Interviewer: What holds this 77-residue minibinder against threonylcarbamoyl-AMP synthase from Buchnera aphidicola subsp. Baizongia pistaciae?

Target: MNILSLSECVDRLRKNLVIAYPTESVLGLGCNPESIDAVKVLLKLKKRKLNKGFILVASHFNQIRSYISESKLSIYHKKILYSSWPDTITYLLPAKSFVPDWLTGRSNFLGIRISAHNGINKLCSAFGKAIISTSANISGRNPCRTYEEFLKQFGTTVPILCGPLGTRKNPSKILNIINGSLIRHG

Starting binder: NDPREPMNPEQLEEFIQIMFKGFRVLAKFRKDRGNEELKRQVKEYQRQMLDILEKHPVSPEQVKEMDKRLKEFFAQQ

Co-folded model of the target and the binder:
């Protein structure tokens, strides 16, 4: 059984390797968002093409600030964001031009969640950076919610951080902050 | 393709008042972070705002009005 401590998971993130970890609702897969090599491994695990962006999860806004074009956010936008987080909601935020396409999915937006989940907060704080967050499933299959389900889809090839899921039933709601578009209900 | 319509003026005013109530409770909560009732109230106002935003996208003109109202609101605090 390949269950790892926090420090072991952080070491893997620093080595540009993939980990699994509990989230607010389902098990997640993640890696260093700045490593295309790590992202390619993640895509192979999920059997997914490199044509979609990824949500970044962080413990506080300062970990994602450098990715975001804050000048495109009004007073209203900033007040909504700062009053909404930490929470289970994901916002699509204007991305700076240098943010890689593997994160934005060739859009001008980046999906960001500032999580209240204890395990996620410990990961991001110890890693010192935001982490890619995607559901732990092979494309087309249901997200894993238990270690048994994770073993069935991934075997022991990806280690998992020890800890409980949160109490949410579904993955996060996704909302575009600028135009108010609802991308996913949650 | 977004079939939702922006808020009408009455709905926008309701949304703004919910937002102000939420910010007043948030300010109290930030001074008393162990207060679970204040935390619950903050989350309830956030939920109400998100419910409205799920149904009604915010137009650029409405964002400008909200910016003005927020400047006035915080100048009085």
């Amino acid at each position: 059984m390949n269950i790892l401590s926090l420090s072991e998971c952080v070491d893997r993130l620093r080595k540009n390797l993939v980990i699994a970890y509990p989230t607010e609702s389902v098990l997640g897969l993640g890696c260093n968002p700045e490593s295309i090599d790590a992202v390619k491994v993640l895509l192979k695990l999920k059997k997914r093409k490199l044509n979609k962006g990824f949500i970044l999860v962080a413990s506080h806004f300062n970990q994602i600030r450098s990715y975001i074009s804050e000048s495109k956010l009004s007073i209203y936008h900033k007040k909504i964001l700062y009053s909404s987080w930490p929470d289970t909601i994901t916002y699509l935020l204007p991305a700076k031009s240098f943010v890689p396409d593997w994160l934005t999915g060739r859009s001008n937006f980046l999906g960001i969640r500032i999580s209240a989940h204890n395990g996620i907060n410990k990961l991001c704080s110890a890693f010192g950076k935001a982490i890619i967050s995607t559901s732990a499933n092979i494309s087309g299959r249901n997200p894993c919610r238990t270690y048994e389900e994770f073993l069935k889809q991934f075997g022991t090839t990806v280690p998992i951080l020890c800890g409980p899921l949160g109490t949410r039933k579904n993955p996060s709601k996704i909302l575009n902050i600028i135009n108010g578009s609802l991308i996913r209900h949650g | 393709n977004d079939p939702r319509e922006p808020m009408n003026p009455e709905q926008l005013e309701e949304f703004i008042q919910i937002m102000f109530k939420g910010f007043r409770v948030l300010a109290k909560f930030r001074k008393d972070r162990g207060n679970e009732e204040l935390k619950r109230q903050v989350k309830e106002y956030q939920r109400q705002m998100l419910d409205i935003l799920e149904k009604h996208p915010v137009s650029p003109e409405q964002v400008k009005e909200m910016d003005k109202r927020l400047k006035e609101f915080f100048a009085q605090q």

Designer: All structures and binding effects here are computed, not measured. Binder F15 and M19 in helix 1, with M66 and L70 in helix 3, surround target Y76. Binder D67 hydrogen-bonds to target S74 and the backbone of I75 and Y76. Helix 2 forms salt bridges with target D87 and K173. The best design so far is our template.

Interviewer: Binder Q46, in helix 2, grazes target S83, S84 and D87; V63, in helix 3, grazes target S74 and H77. What's the predicted binding outcome of Q46F+V63T?

Designer: No meaningful shift. F46 rests against target I80 and S83, apparently without net benefit.

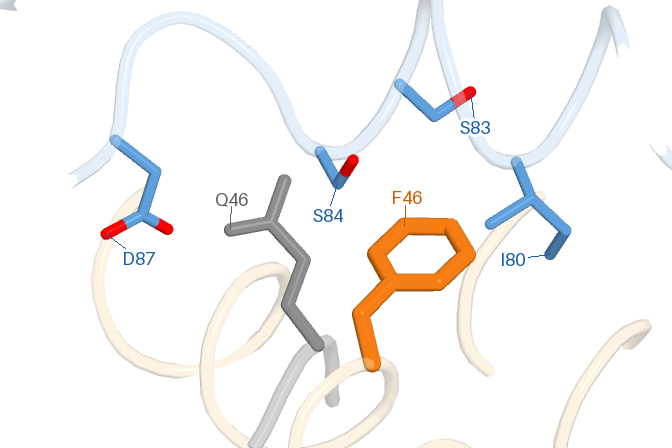
Q46F, old side chain gray and new orange, with target I80, S83, S84 and D87 in blue. Each close-up shows one of several predicted models, with close polar atoms joined by dashes; the discussion ignores those that don't recur across predictions.

Interviewer: Binder M66 touches target Y76. Is V63T+M66L expected to enhance or reduce affinity?

Designer: Expected to enhance it slightly, making this the template. Both positions keep their partners. Leucine may fit the ring better, but the contacts don't explain the gain.

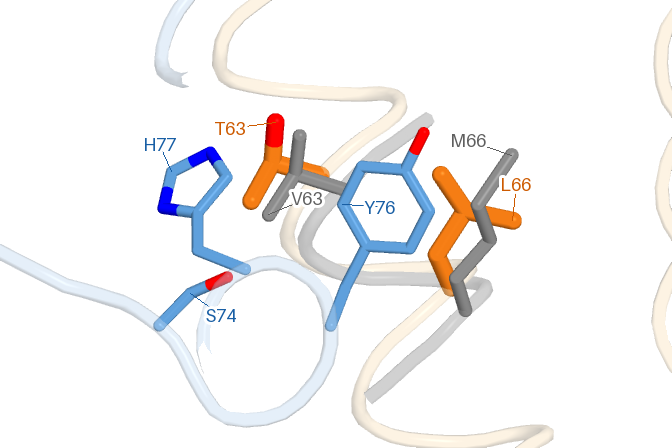
V63T+M66L with target S74, Y76 and H77.

Interviewer: Binder F15 touches target Y76, and Q46 now meets target W85 and P86. Is F15Y+Q46F predicted to bind worse?

Designer: Yes, worse. The binder shifts, F46 meets target I80, and binder positions 15, 19 and 66 leave target Y76, possibly explaining the loss.

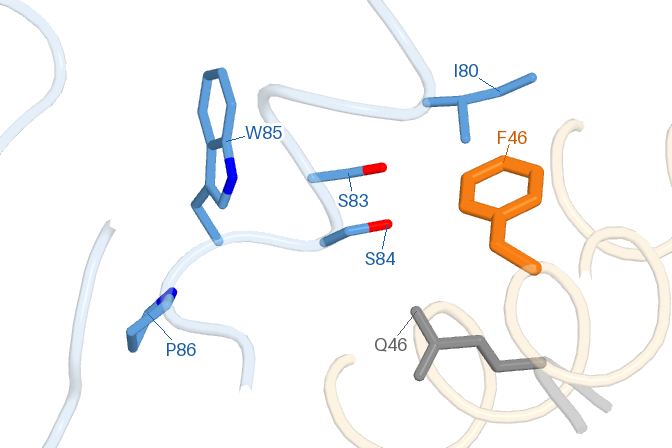
Q46F with target I80, W85 and P86.

Interviewer: Binder M19 lies against target Y76. Label M19L+Q46R a predicted gain, loss or neutral.

Designer: Neutral. L19 keeps that contact, while R46 forms a salt bridge with target D87 and a hydrogen bond with Y91. Losing binder E54's bridge to target K173 may offset them.

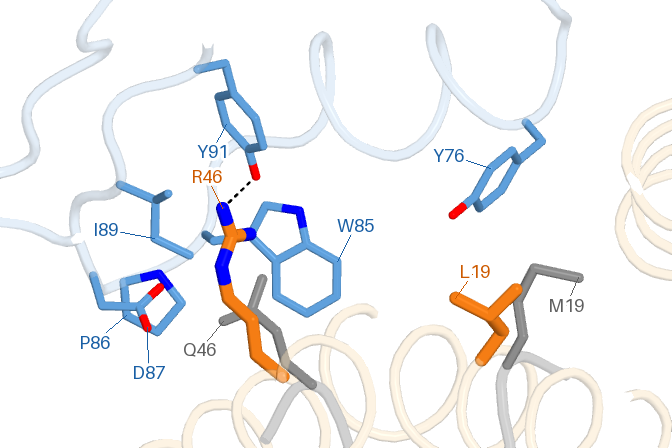
M19L+Q46R with target Y76, D87 and Y91.

Interviewer: Binder K71, in helix 3, touches target I75. Assume Q46H+K71E. Is binding predicted to drop?

Designer: No, to stay level. H46 hydrogen-bonds to target D87 and Y91. E71 still touches target I75, suggesting that contact needs no particular charge.

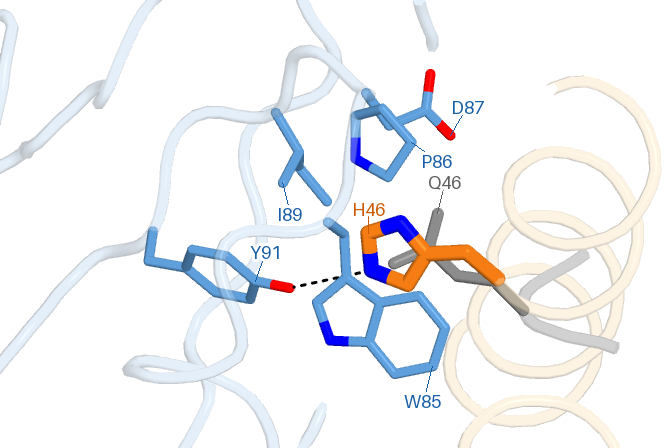
Q46H with target W85, D87 and Y91.

Interviewer: Binder L66 meets target Y76. What outcome is predicted for Q46K+L66I?

Designer: Little change. I66 keeps that contact and K46 pairs with target D87. Binder M19 and D67 release target Y76 and S74 respectively, perhaps cancelling any benefit.

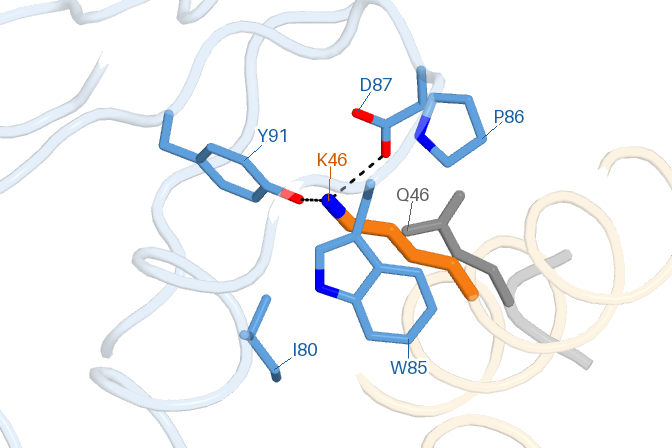
Q46K with target W85, D87 and Y91.

Interviewer: M19F+D67L alters a contact with target Y76 and the hydrogen bonds beside it. Is it expected to enhance or reduce affinity?

Designer: Expected to reduce it greatly, with no reliable placement. Leucine cannot accept hydrogen bonds as aspartate does, and phenylalanine may crowd the ring; either could be responsible.

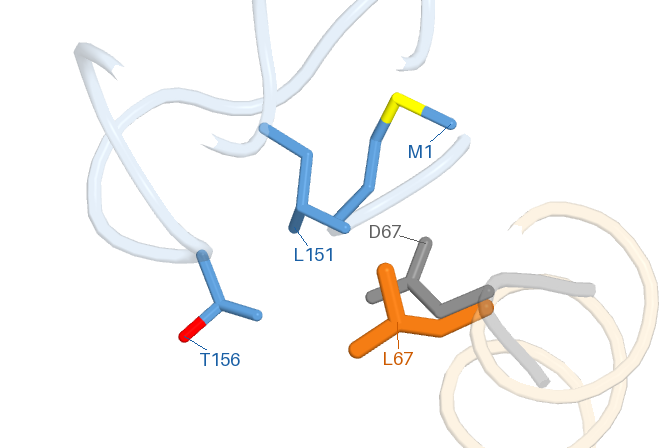
D67L on superimposed binders, with target M1, L151 and T156.

Interviewer: Binder R30, in helix 1, hydrogen-bonds to target S83's backbone; loop residue V58 brushes target Y76, I178 and N179. Is R30S+V58T predicted to bind worse?

Designer: Yes, worse. S30 loses contact, probably being too short, while T58 remains marginal. Neither change is isolated.

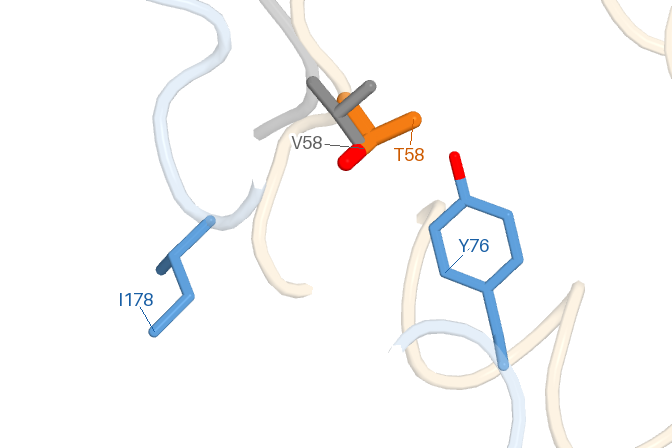
V58T with target Y76 and I178.

Interviewer: L66I+K71E changes residues touching target Y76 and I75. Predicted gain, loss or neutral?

Designer: Neutral. Both contacts survive, though the binder shifts and its F15 and M19 leave target Y76. Why that costs so little is unclear.

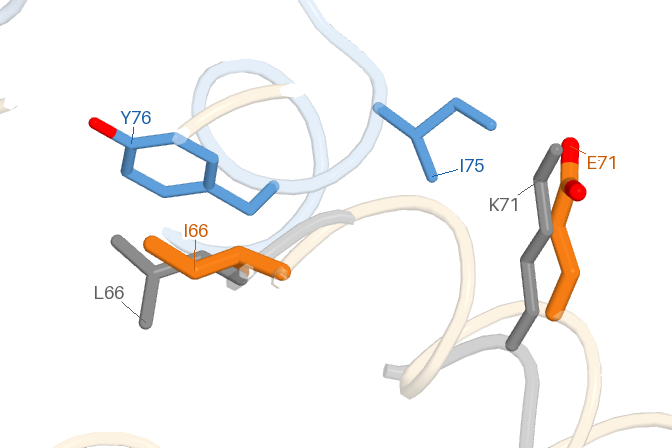
L66I+K71E with target I75 and Y76.

Interviewer: In binder helix 2, L50 skims target I89, K173 and L175, and E54 pairs with target K173. Loop residue P57 brushes target N179. Given L50W+E54W+P57I, is binding predicted to drop?

Designer: Yes, sharply, and the placement becomes uncertain. Two tryptophans may be too bulky, and the glutamate's charge is gone.

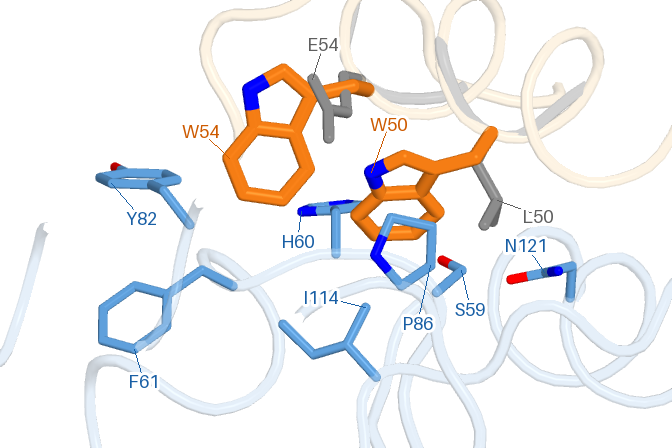
L50W+E54W on superimposed binders, with target H60, F61 and Y82.

Interviewer: T63R+L66I+D67W changes the helix 3 face meeting target S74 through H77. What's the predicted outcome?

Designer: A large reduction, with no dependable pose. Losing binder D67's hydrogen bonds is again a plausible cause, though added bulk could contribute.

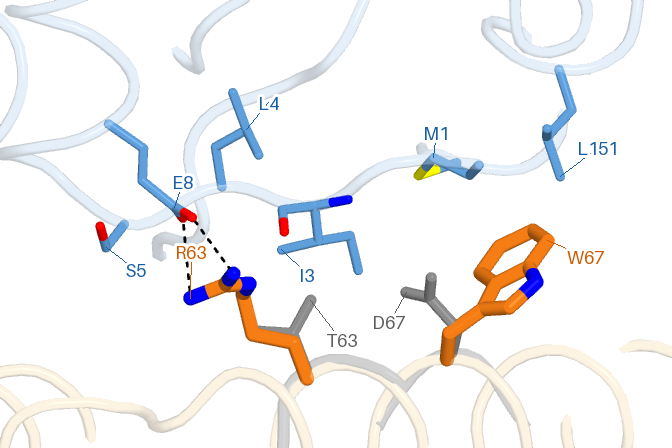
T63R+D67W on superimposed binders, with target M1, I3 and E8.

Interviewer: Binder F23, in helix 1, lies against target K79 and W85, while V58 makes only glancing contact. Is F23Q+V58F expected to enhance or reduce affinity?

Designer: Expected to reduce it severely; no convincing arrangement emerges. Glutamine may sacrifice nonpolar packing, or phenylalanine may crowd the loop.

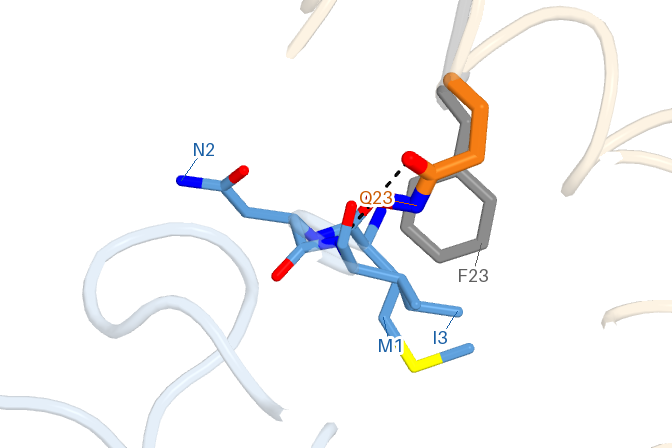
F23Q on superimposed binders, with target M1, N2 and I3.

Interviewer: Binder loop residue P3 has no lasting contact, Q46 touches target W85 and P86, and P57 skims target N179. Is P3K+Q46G+P57A predicted to bind worse?

Designer: Yes, worse. K3 and A57 add no contacts. G46 loses its packing and may loosen the helix, making it the likeliest cause.

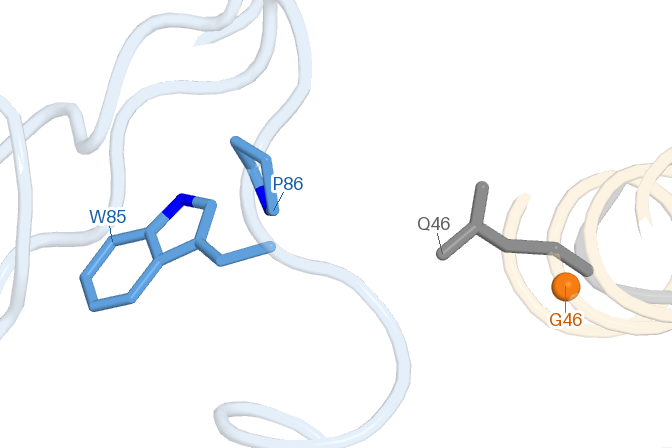
Q46G with target W85 and P86.

Interviewer: Binder loop residue R4 grazes target N179 through L182, F15 touches target Y76, and E65 in helix 3 has no steady partner. Is R4H+F15Y+E65Y a predicted gain, loss or neutral?

Designer: A large gain, and the new template. Y15 both packs against target Y76 and hydrogen-bonds to it; H4 and Y65 make no stable contact. The hydroxyl may help, but it isn't isolated, and F15Y fares worse alongside Q46F, so context seems to matter.

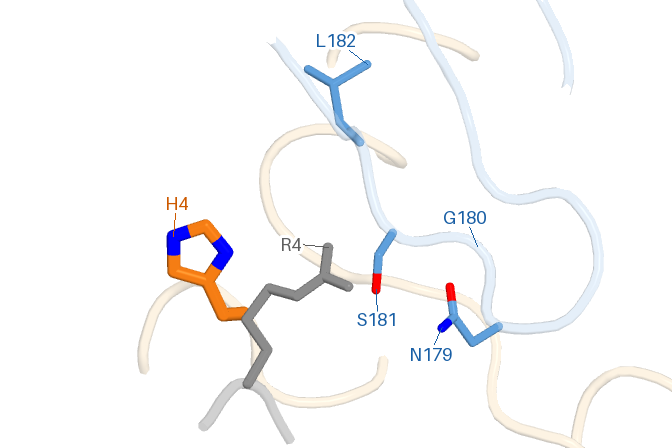
R4H with target N179 through L182.

Interviewer: Binder Q46 now contacts target W85 and D87's backbone, P57 touches target G180, and T63 skims target S74, Y76 and H77. Assuming Q46R+P57S+T63V, is binding predicted to drop?

Designer: No, to hold level. S57 and V63 only graze the target. R46 bridges to target D87 while binder E54's bridge disappears again, possibly an even trade.

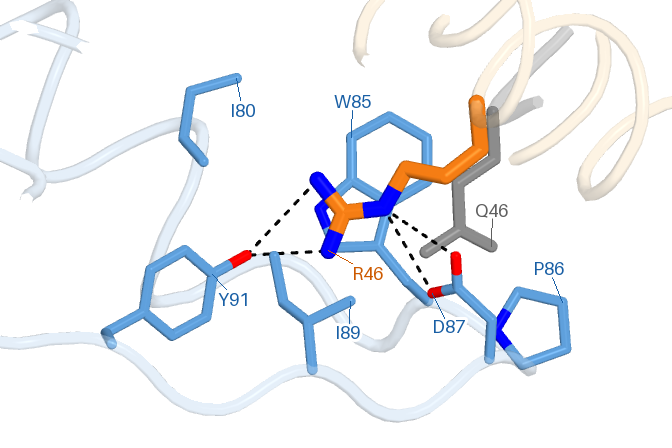
Q46R with target W85, D87 and Y91.

Interviewer: M19L+Q46M replaces partners of target Y76, W85 and D87. What outcome is predicted?

Designer: A large reduction. L19 adds target I80, M46 moves to target S84, and several contacts with target W85 vanish. Since M19L is tolerated alongside Q46R, suspicion falls on methionine or the combination.

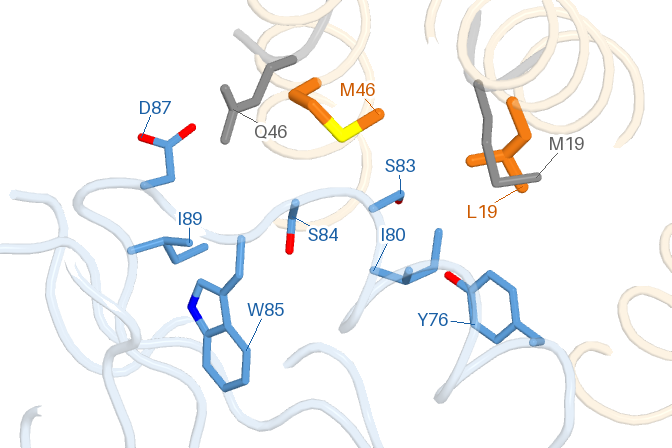
M19L+Q46M with target Y76, I80, S84 and W85.

Interviewer: Binder H4 has no steady partner, and G22 in helix 1 brushes target W85. Is H4R+G22R expected to enhance or reduce affinity?

Designer: Expected to enhance it slightly, so it becomes the template. R4 hydrogen-bonds to target S181, and R22 to target S83's side chain and backbone. Together these may outweigh lost packing on target W85.

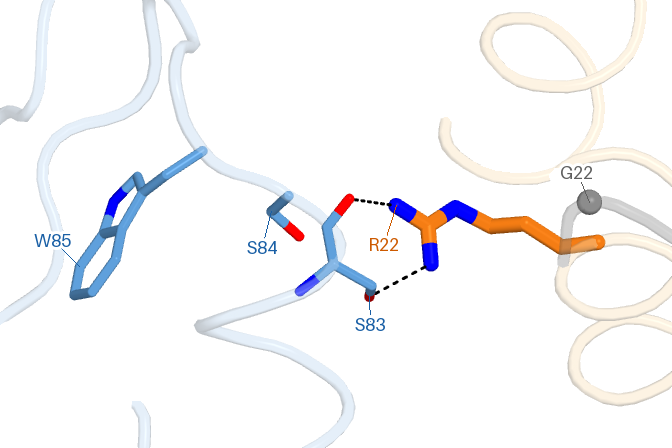
G22R with target S83, S84 and W85.

Interviewer: M19L+R22K alters contacts with target Y76 and S83. Is it predicted to bind worse?

Designer: No, about equally. L19 touches target Y76 and I80, and K22 still hydrogen-bonds to target S83, suggesting another long donor can serve.

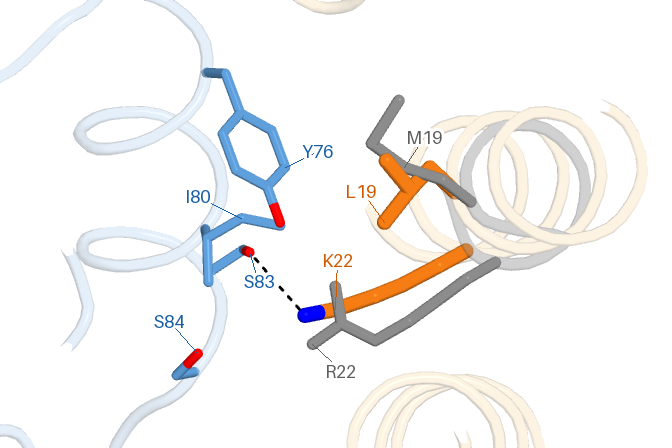
M19L+R22K with target Y76, I80 and S83.

Interviewer: Binder V25, in helix 1, lacks steady contact, and T63 skims the area around target Y76. Is V25A+T63V a predicted gain, loss or neutral?

Designer: Neutral. A25 stays uninvolved, and V63 settles against target Y76 and H77, apparently adding little.

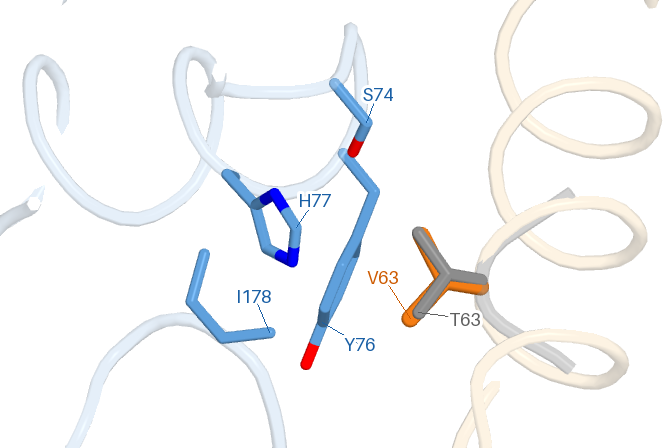
T63V with target S74, Y76 and H77.

Interviewer: Which design is best overall?

Designer: The one carrying F15Y+G22R+V63T+E65Y+M66L, with R4 restored. It has a confidently modelled interface and is predicted to bind far better than the start.

Final binder: NDPREPMNPEQLEEYIQIMFKRFRVLAKFRKDRGNEELKRQVKEYQRQMLDILEKHPVSPEQTKYLDKRLKEFFAQQ

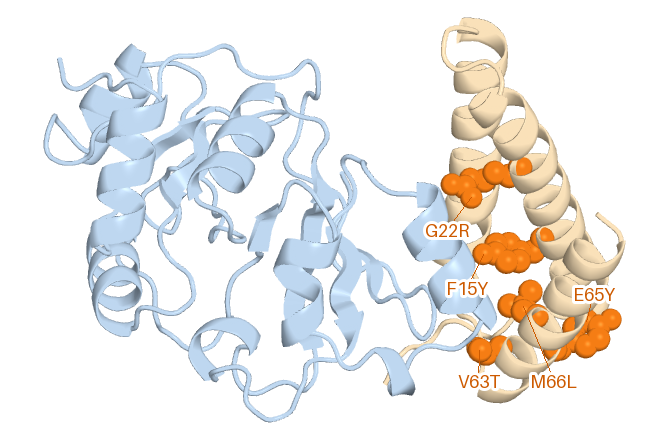
The final complex, target pale blue and binder pale orange, with changed side chains as orange spheres.

Interviewer: What does this target want from a binder?

Designer: The predictions favor enclosing target Y76 with nonpolar side chains at binder 19, 66 and 70, plus a hydrogen-bonding tyrosine at 15. They favor keeping aspartate at 67 for the neighbouring target backbone, phenylalanines at 23 and 74 against target K79, and a long donor at 22 for target S83. Binder L50, E54 and V58 cover a second patch, around target K173, N179 and H185.

Binder 46 accepts glutamine, histidine, lysine or arginine, though extra salt bridges there bring no predicted gain. The predictions disfavor variants that replace D67 or F23, shorten R30, put bulky aromatics at 50, 54 or 58, or place glycine or methionine at 46. Each warning comes from combined changes, so individual blame remains an inference.